# Sequence variation in a minibinder against an Actinomycetes EVE domain

The target is an EVE domain-containing protein from Actinomycetes, and the sequence used may represent one domain of it. Its binding site is rich in arginine and combines a short helical segment with neighbouring loops.

Target sequence: MPISTAPATHLLIIGSREPLAWVLENQRMAFPAGRARESLALRKGDEVLLYTTRGCFGNPTRDLGRVIGSATLTGDVSTLEEPVTFGERRFTEGCRLRIHGLAPFREGVVLRELVSALQVFPDPASWSVRLRRASLPLPEPDAALLKRELQPLLKPYRSVVSDYSPSRR

Starting minibinder, 72 residues: QKIEKLPGYKAKVENGKLVADFLKVFKDKDTDTESAKLLGTRTIDLPKEELEEIEVNIDPGEIFPSDNFEKI

This is the structural model for those sequences.
């Protein structure tokens, strides 16, 4: 595979409300210790699209999996000075983000509707099973498609971030 | 009385492959208990690195909502 000098784009996958709020409020991503770090392939300068799973907000009968935001990694993955714990899982690795914009709650790109156009999901019957991971590198055409769909939905970070707070009603 | 909830799936890494069991999920309103019926199993070939990433992130006993099975 040829080595690209352009930044890669990754889908960062967040499956629950409290970790999402932490990510958005602190502009950081956290990962569990161990084997996953070596396979993440995240580098400073890479772009990320923030994805919330269908179950992220505890209401999967009404919610959908959505791409909700765009960010850039401002540092490589490294050990967190202060590990975080969500539920029974401890997160000791992380990276810093600069979030460029967020879609308001329930207004992001519904990923299900785009699966047939995305190269990253060759089996459309089981596409979401592959998203049981912290991040997923995107082929360039997929990244371009998702960015194009997301762009008109983005609002300034500060105007929207409180929509995703766990205490919000 | 049993009512159908959203379709779901369980996933695990087994024999070097990602295995997904797709489930029809029911809730018994009288007992407030859930049950599931297996609809089918899919096996997905993925690179070893991806399987390792997924394996550390899934709980094999957890039922995840399925985005695809409402139409099946």
């Amino acid at each position: 595979m040829p080595i690209s000098t352009a930044p890669a784009t990754h889908l960062l996958i967040i499956g629950s409300r409290e970790p999402l709020a932490w990510v958005l409020e602190n502009q950081r991503m956290a990962f569990p210790a161990g084997r996953a770090r070596e396979s993440l392939a995240l580098r400073k300068g890479d772009e990320v699209l923030l994805y919330t799973t269908r179950g992220c907000f505890g209401n999967p009968t009404r919610d959908l999996g959505r791409v909700i935001g765009s960010a850039t990694l401002t540092g490589d993955v490294s050990t967190l000075e202060e590990p975080v714990t969500f539920g029974e899982r401890r997160f000791t690795e992380g990276c810093r983000l600069r979030i460029h914009g967020l879609a308001p709650f329930r207004e992001g790109v519904v990923l299900r509707e785009l699966v047939s156009a995305l190269q990253v999901f060759p089996d459309p019957a089981s596409w979401s099973v592959r998203l049981r991971r912290a991040s997923l590198p995107l082929p360039e055409p997929d990244a371009a498609l998702l960015k194009r769909e997301l762009q008109p939905l983005l609002k300034p970070y500060r105007s929207v971030v409180s929509d995703y707070s766990p205490s919000r009603r | 009385q049993k009512i159908e909830k959203l379709p779901g799936y369980k996933a695990k890494v087994e024999n070097g492959k990602l295995v997904a069991d797709f489930l029809k999920v029911f809730k018994d309103k009288d007992t407030d208990t859930e049950s599931a019926k297996l609809l089918g199993t899919r096996t997905i070939d993925l690179p070893k690195e991806e399987l390792e990433e997924i394996e550390v992130n899934i709980d094999p006993g957890e039922i995840f909502p399925s985005d695809n099975f409402e139409k099946i």

The target's helical segment runs from W127 to L131 and presents V129 and R130, while its loops contribute R54, P60, T61, R132 and R133. The binder meets this surface with its strands, a helix and a C-terminal loop.

None of these binders has been made or tested, and all structures and binding effects are predictions. Each step mutates the parent sequence, meaning the best design so far, and is compared with it.

## Step 1

The mutation is F to Y at position 64, a loop residue resting against target R132. Its predicted effect is to reduce binding, and the parent sequence stands. The variant cannot be placed reliably on the target, so no contact explains the cost of the added hydroxyl.

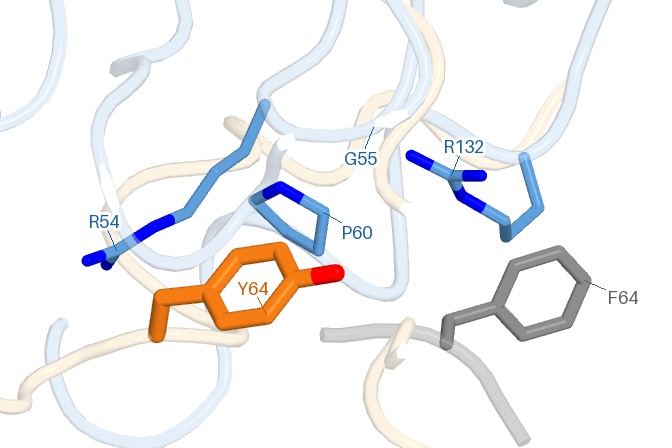
F to Y at position 64, overlaid on the parent pose, with the old side chain gray, the new one orange, and target R54, G55, P60 and R132 blue. Throughout, dashed lines are the polar contacts of just the one model drawn; the description keeps to bonds found in a majority of the models.

## Step 2

I to D at position 58 puts a charge on a loop residue that grazes target R132. The variant is expected to bind about as well as the parent sequence, which is retained. D58 has no lasting contact, but the binder shifts: its E4 meets target T61, its P7 meets target R54, and its E55 forms a backbone hydrogen bond with target R132. These gains may offset the loss.

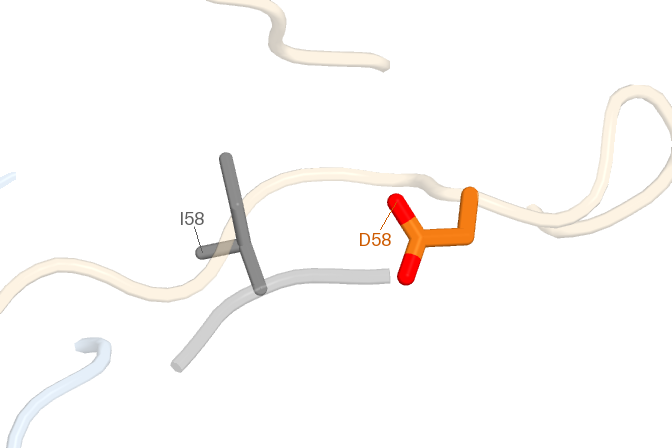
I to D at position 58, with the parent overlaid on the new pose and no target residue close enough to draw.

## Step 3

F to S at position 22 accompanies L to G at position 46. Binder F22, on the second strand, covers target S126 and V129, while loop residue L46 lies against target R130. The pair is modelled to bind more loosely and is set aside. No dependable pose emerges. Lost hydrophobic packing is a likely cause, although the two mutations cannot be separated.

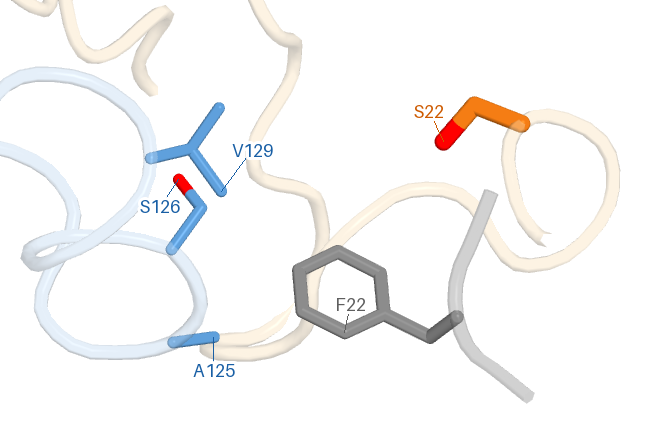
F to S at position 22, overlaid on the parent pose beside target A125, S126 and V129.

## Step 4

F to I at position 22 replaces the ring over target S126 and V129 with a branched aliphatic group. In the prediction, this variant seems to bind less strongly than the parent sequence, and it is dropped. Its placement is uncertain, but the result suggests that the size or flatness of phenylalanine matters beyond hydrophobicity alone.

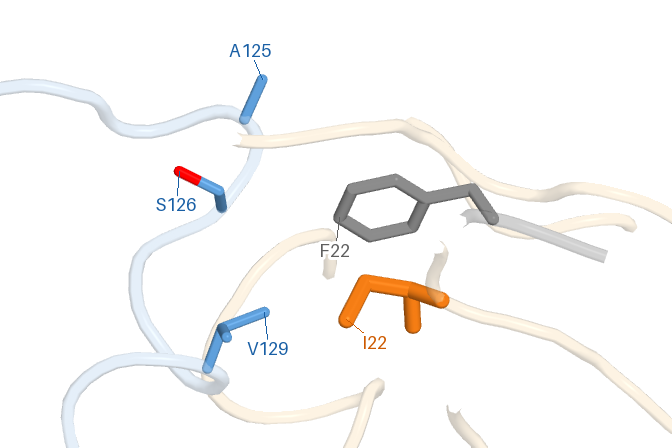
F to I at position 22, overlaid on the parent pose beside target A125, S126 and V129.

## Step 5

V to S at position 56 alters a helix residue that brushes target R35 and R89. Predicted binding rises sharply, and the variant becomes the parent sequence. S56 itself only skims target R89, but the binder repositions, bringing its E4, P7 and N57 against target T61, R54 and R132, respectively. A small polar side chain may ease seating beside the arginines. Similar contacts appear without benefit in step 2, however, so they do not fully explain the gain.

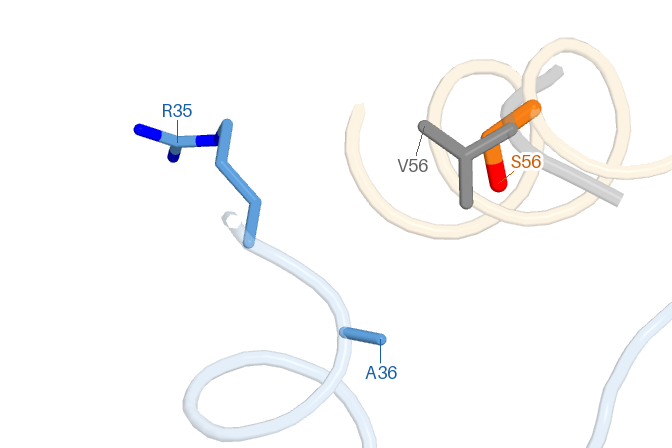
V to S at position 56, with target R35 and A36.

## Step 6

F to Y at position 64 is now made alongside S56, with the original ring still against target R132. The computed effect is to improve binding, and Y64 is carried forward. Tyrosine keeps the packing, and binder E4 gains a hydrogen bond to target T61. The contrast with step 1 suggests that the hydroxyl's value depends on how the binder is seated.

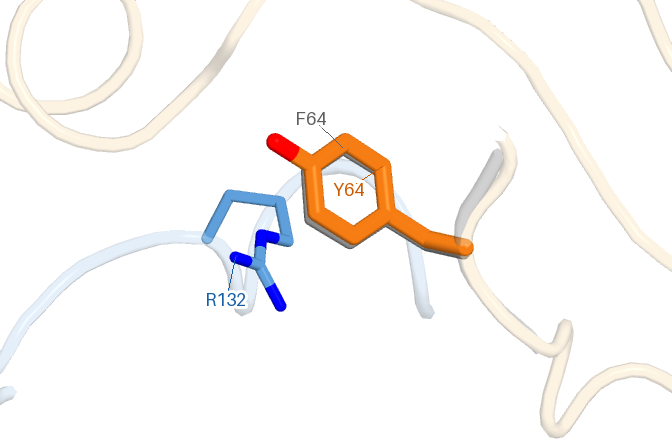
F to Y at position 64, with target R132.

## Step 7

K to Y at position 27 is combined with S to A at position 56. Binder K27, on the second strand, has no persistent contact, whereas S56 in the current parent hydrogen-bonds to target R35. The variant is expected to bind worse and is not kept. Neither new residue engages the target, and binder E4 loses target T61, although binder L6 reaches target R54. Removal of the serine hydroxyl may be responsible, but an effect of Y27 cannot be excluded.

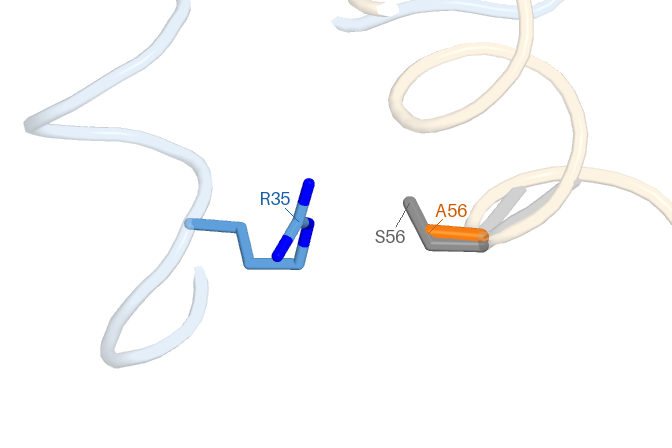
S to A at position 56, with target R35.

## Step 8

Y to D at position 64 and F to E at position 69 replace loop aromatics lying against target R132 and R112, respectively. Modelled binding is much looser, and the parent sequence stays. D64 keeps its contact and adds a salt bridge to target R132, but E69 disengages. Binder N68 meets target S126, while binder E4 loses target T61. Matching the target's charge apparently cannot compensate for removing both rings.

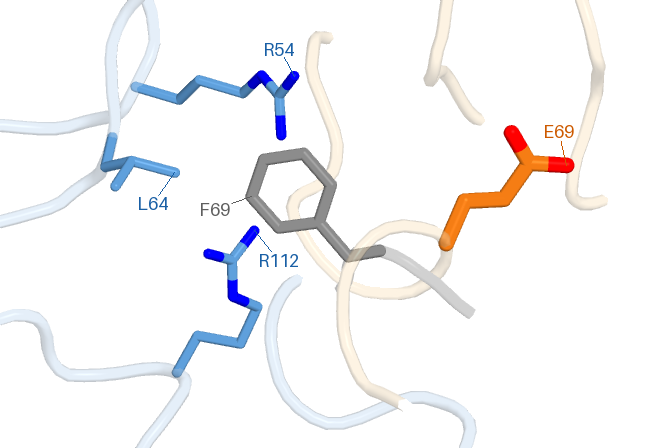
F to E at position 69, with target R54, L64 and R112.

## Step 9

Y to G at position 64 removes the side chain that lies along target R132. The variant is predicted to bind far less strongly than the parent sequence and is discarded. No reliable arrangement of the complex is found. This single mutation suggests that the ring matters, whether by covering the arginine or by steadying a loop that glycine would loosen.

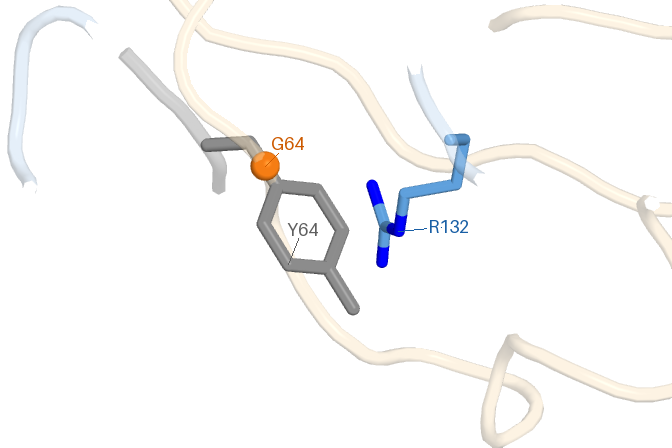
Y to G at position 64, with target R132.

## Step 10

P to Y at position 7 changes a first-strand residue that touches target R54. Computed binding rises, and Y7 joins the parent sequence. The tyrosine has no stable contact of its own, but binder Y9 now reaches target S128. The benefit may be indirect, since replacing proline restores a backbone NH and could allow a more regular strand.

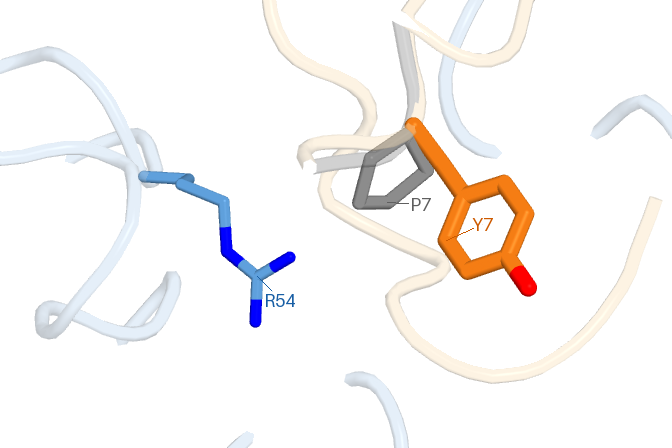
P to Y at position 7, with target R54.

## Step 11

K to I at position 5 comes with S to D at position 66. Binder K5, on the first strand, grazes target T61, and loop residue S66 makes a backbone hydrogen bond to target R54. Together the mutations improve predicted binding, and both are kept. I5 remains marginal, while D66 preserves the backbone bond and adds a hydrogen bond to target S128. Binder Y9 also gains hydrogen bonds to target R132 and the backbone of target S128. This network plausibly explains the gain, though neither mutation is assessed alone.

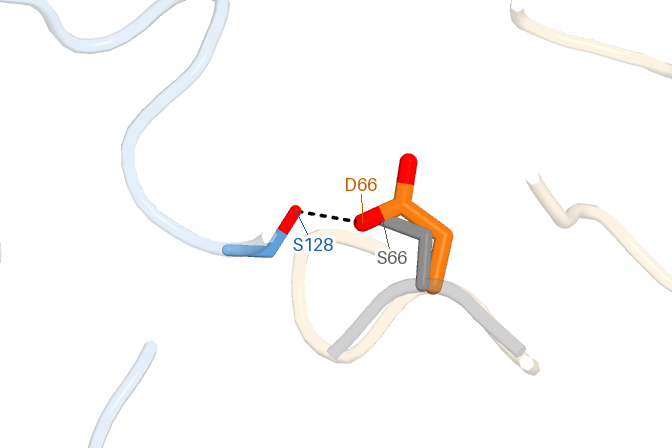
S to D at position 66, with target S128.

## Step 12

E to K at position 50 reverses the charge of a helix residue that forms salt bridges with target R130 and R133. The variant is expected to bind far worse, so E50 remains. K50 sits near the positive charge of target R130, and binder Y9 loses its hydrogen bonds to target S128 and R132. Exchanging attraction for repulsion is the probable cause.

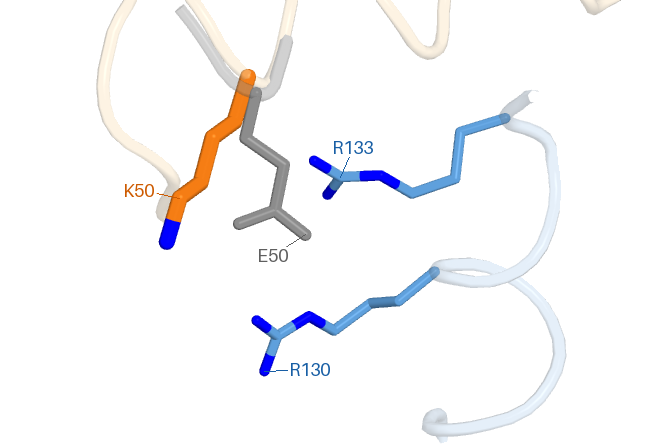
E to K at position 50, with target R130 and R133.

## Step 13

D to P at position 66 replaces the residue bonded to target S128 and, through the backbone, to target R54. The modelled complex is looser, and D66 is retained. Proline keeps the backbone bond but loses the other. Binder N68 gains hydrogen bonds to target A125 and S128, yet binder E4, L6 and Y9 lose packing against target T61, P60 and S128, respectively. The missing polar group and a stiffer loop may both contribute.

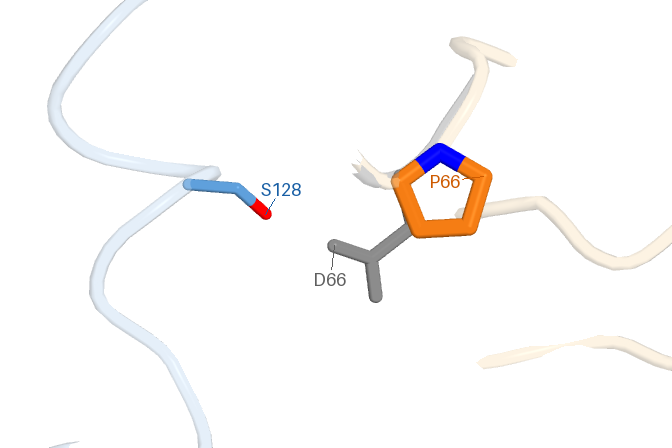
D to P at position 66, with target S128.

## Step 14

E to Q at position 52 is paired with P to Y at position 65. Binder E52, in the helix, only skims target R35, whereas loop residue P65 nestles against target R54 and P60. The variant appears to bind much less strongly in the prediction and is set aside.

Q52 stays peripheral, and Y65 retains only target P60. Binder D66 trades its bond to target S128 for a salt bridge with target R132, and binder E53 bonds to the backbone of target A134. Meanwhile, binder Y9 loses its bond to target R132, and binder A20 leaves target V129. Reshaping of the loop without proline is a plausible cause, though it is not isolated here.

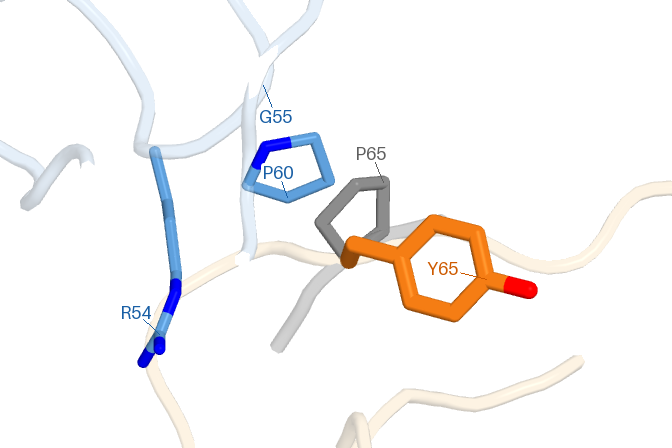
P to Y at position 65, with target R54, G55 and P60.

## Step 15

F to V at position 69 and K to R at position 71 both alter the terminal loop. In this parent, F69 makes a backbone hydrogen bond to target R54, and K71 lightly touches target R54, T61, R62 and L64. Predicted binding stays level, leaving the parent sequence unchanged. V69 keeps the backbone bond, which presumably needs no ring, and R71 settles against target R62. Links from binder R42 to target D123 and from binder N68 to target P124 bring no evident net benefit.

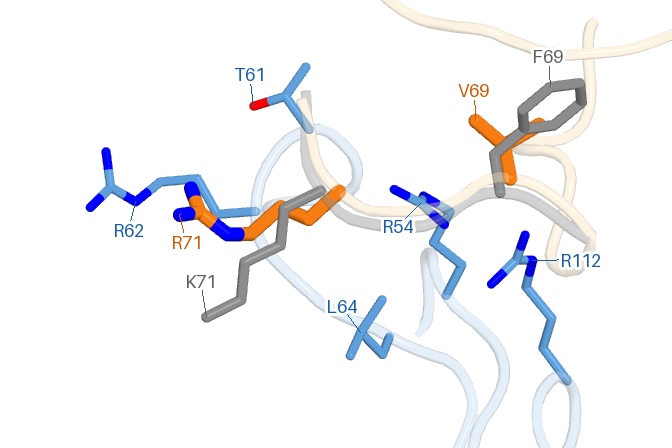
F to V at position 69 and K to R at position 71, with target R54, T61, R62, L64 and R112.

## Step 16

N to D at position 57 adds a charge to a helix residue lying against target R132 and R133. This does essentially nothing to computed binding, and N57 stays. D57 preserves the packing and adds a salt bridge and a backbone hydrogen bond with target R89. The cost of stripping water from these charges may cancel their attraction.

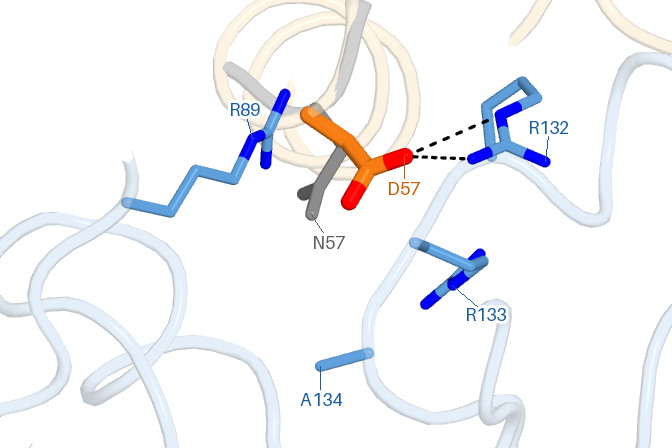
N to D at position 57, with target R89, R132, R133 and A134.

## Step 17

E to D at position 52 shortens a helix side chain that just reaches target R35. The variant is expected to bind about the same and is not adopted. D52 makes no sustained contact, suggesting that the original interaction contributes little.

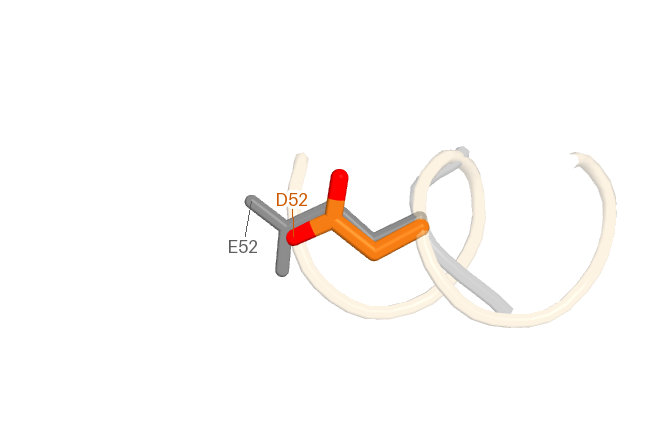
E to D at position 52, with no target residue close enough to draw.

## Step 18

D to W at position 66 and D to L at position 67 make adjacent loop residues hydrophobic. Binder D66 bonds to target R54 and S128. Binder D67 hydrogen-bonds to target Y51 and the backbone of target R54, and fits against target T53, R54, W127 and L131. Modelled binding is far looser, and both aspartates are retained. The variant has no trustworthy pose. Lost hydrogen bonds and added bulk are likely causes, but each mutation's share is unknown.

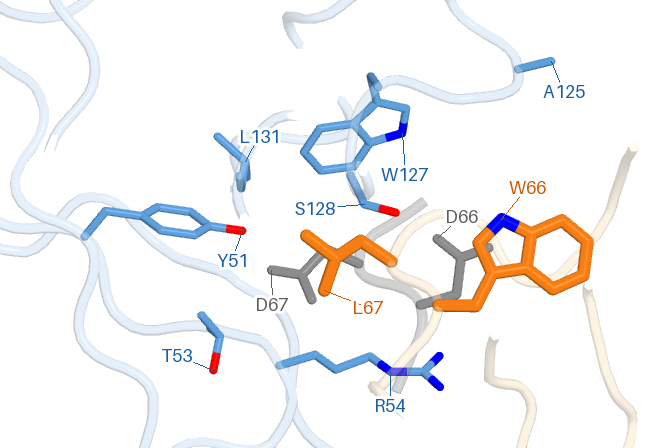
D to W at position 66 and D to L at position 67, with target Y51, T53, R54, W127, S128 and L131.

## What the predictions favor

The best design overall is the parent sequence established in step 11: QKIEILYGYKAKVENGKLVADFLKVFKDKDTDTESAKLLGTRTIDLPKEELEEIESNIDPGEIYPDDNFEKI

It differs from the start by I5, Y7, S56, Y64 and D66, has a confidently modelled interface, and is predicted to bind far better.

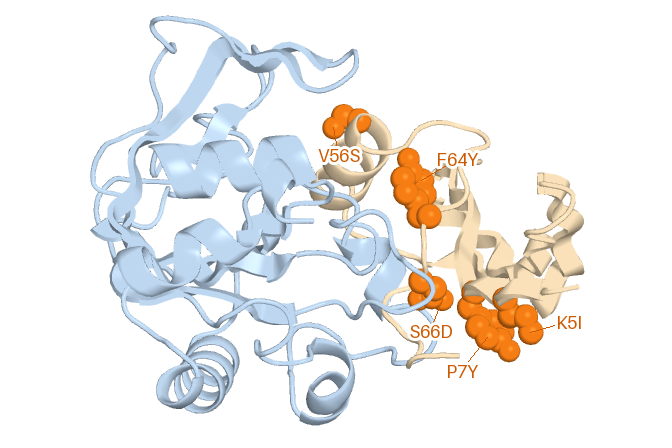
The whole final complex, with the target pale blue, the binder pale orange and side chains that differ from the start as orange spheres.

On the binder's strands, the predictions favor a hydrophobic patch of Y9, L18, A20 and F22 around target V129, with phenylalanine preferred to isoleucine at position 22. Tyrosine is preferred to proline at position 7, apparently for indirect reasons. On the helix, they favor an acidic residue at position 50, facing target R130 and R133, and a small polar serine at position 56.

In the binder's terminal loop, they favor an aromatic ring at position 64 against target R132, with tyrosine preferred once S56 is present. Aspartate suits position 66, where it bonds to target S128. Binder P65 and D67 also appear worth preserving, although that evidence comes from paired mutations. Binder positions 52, 57, 58, 69 and 71 each tolerate at least one substitution.

The predictions disfavor a positive charge at position 50, loss of the rings at positions 22 and 64, proline at position 66, and bulky hydrophobic replacement of the aspartate pair at positions 66 and 67. Despite the target's many arginines, an extra salt bridge does not by itself improve predicted binding, and these residues appear to need packing partners as well as complementary charge.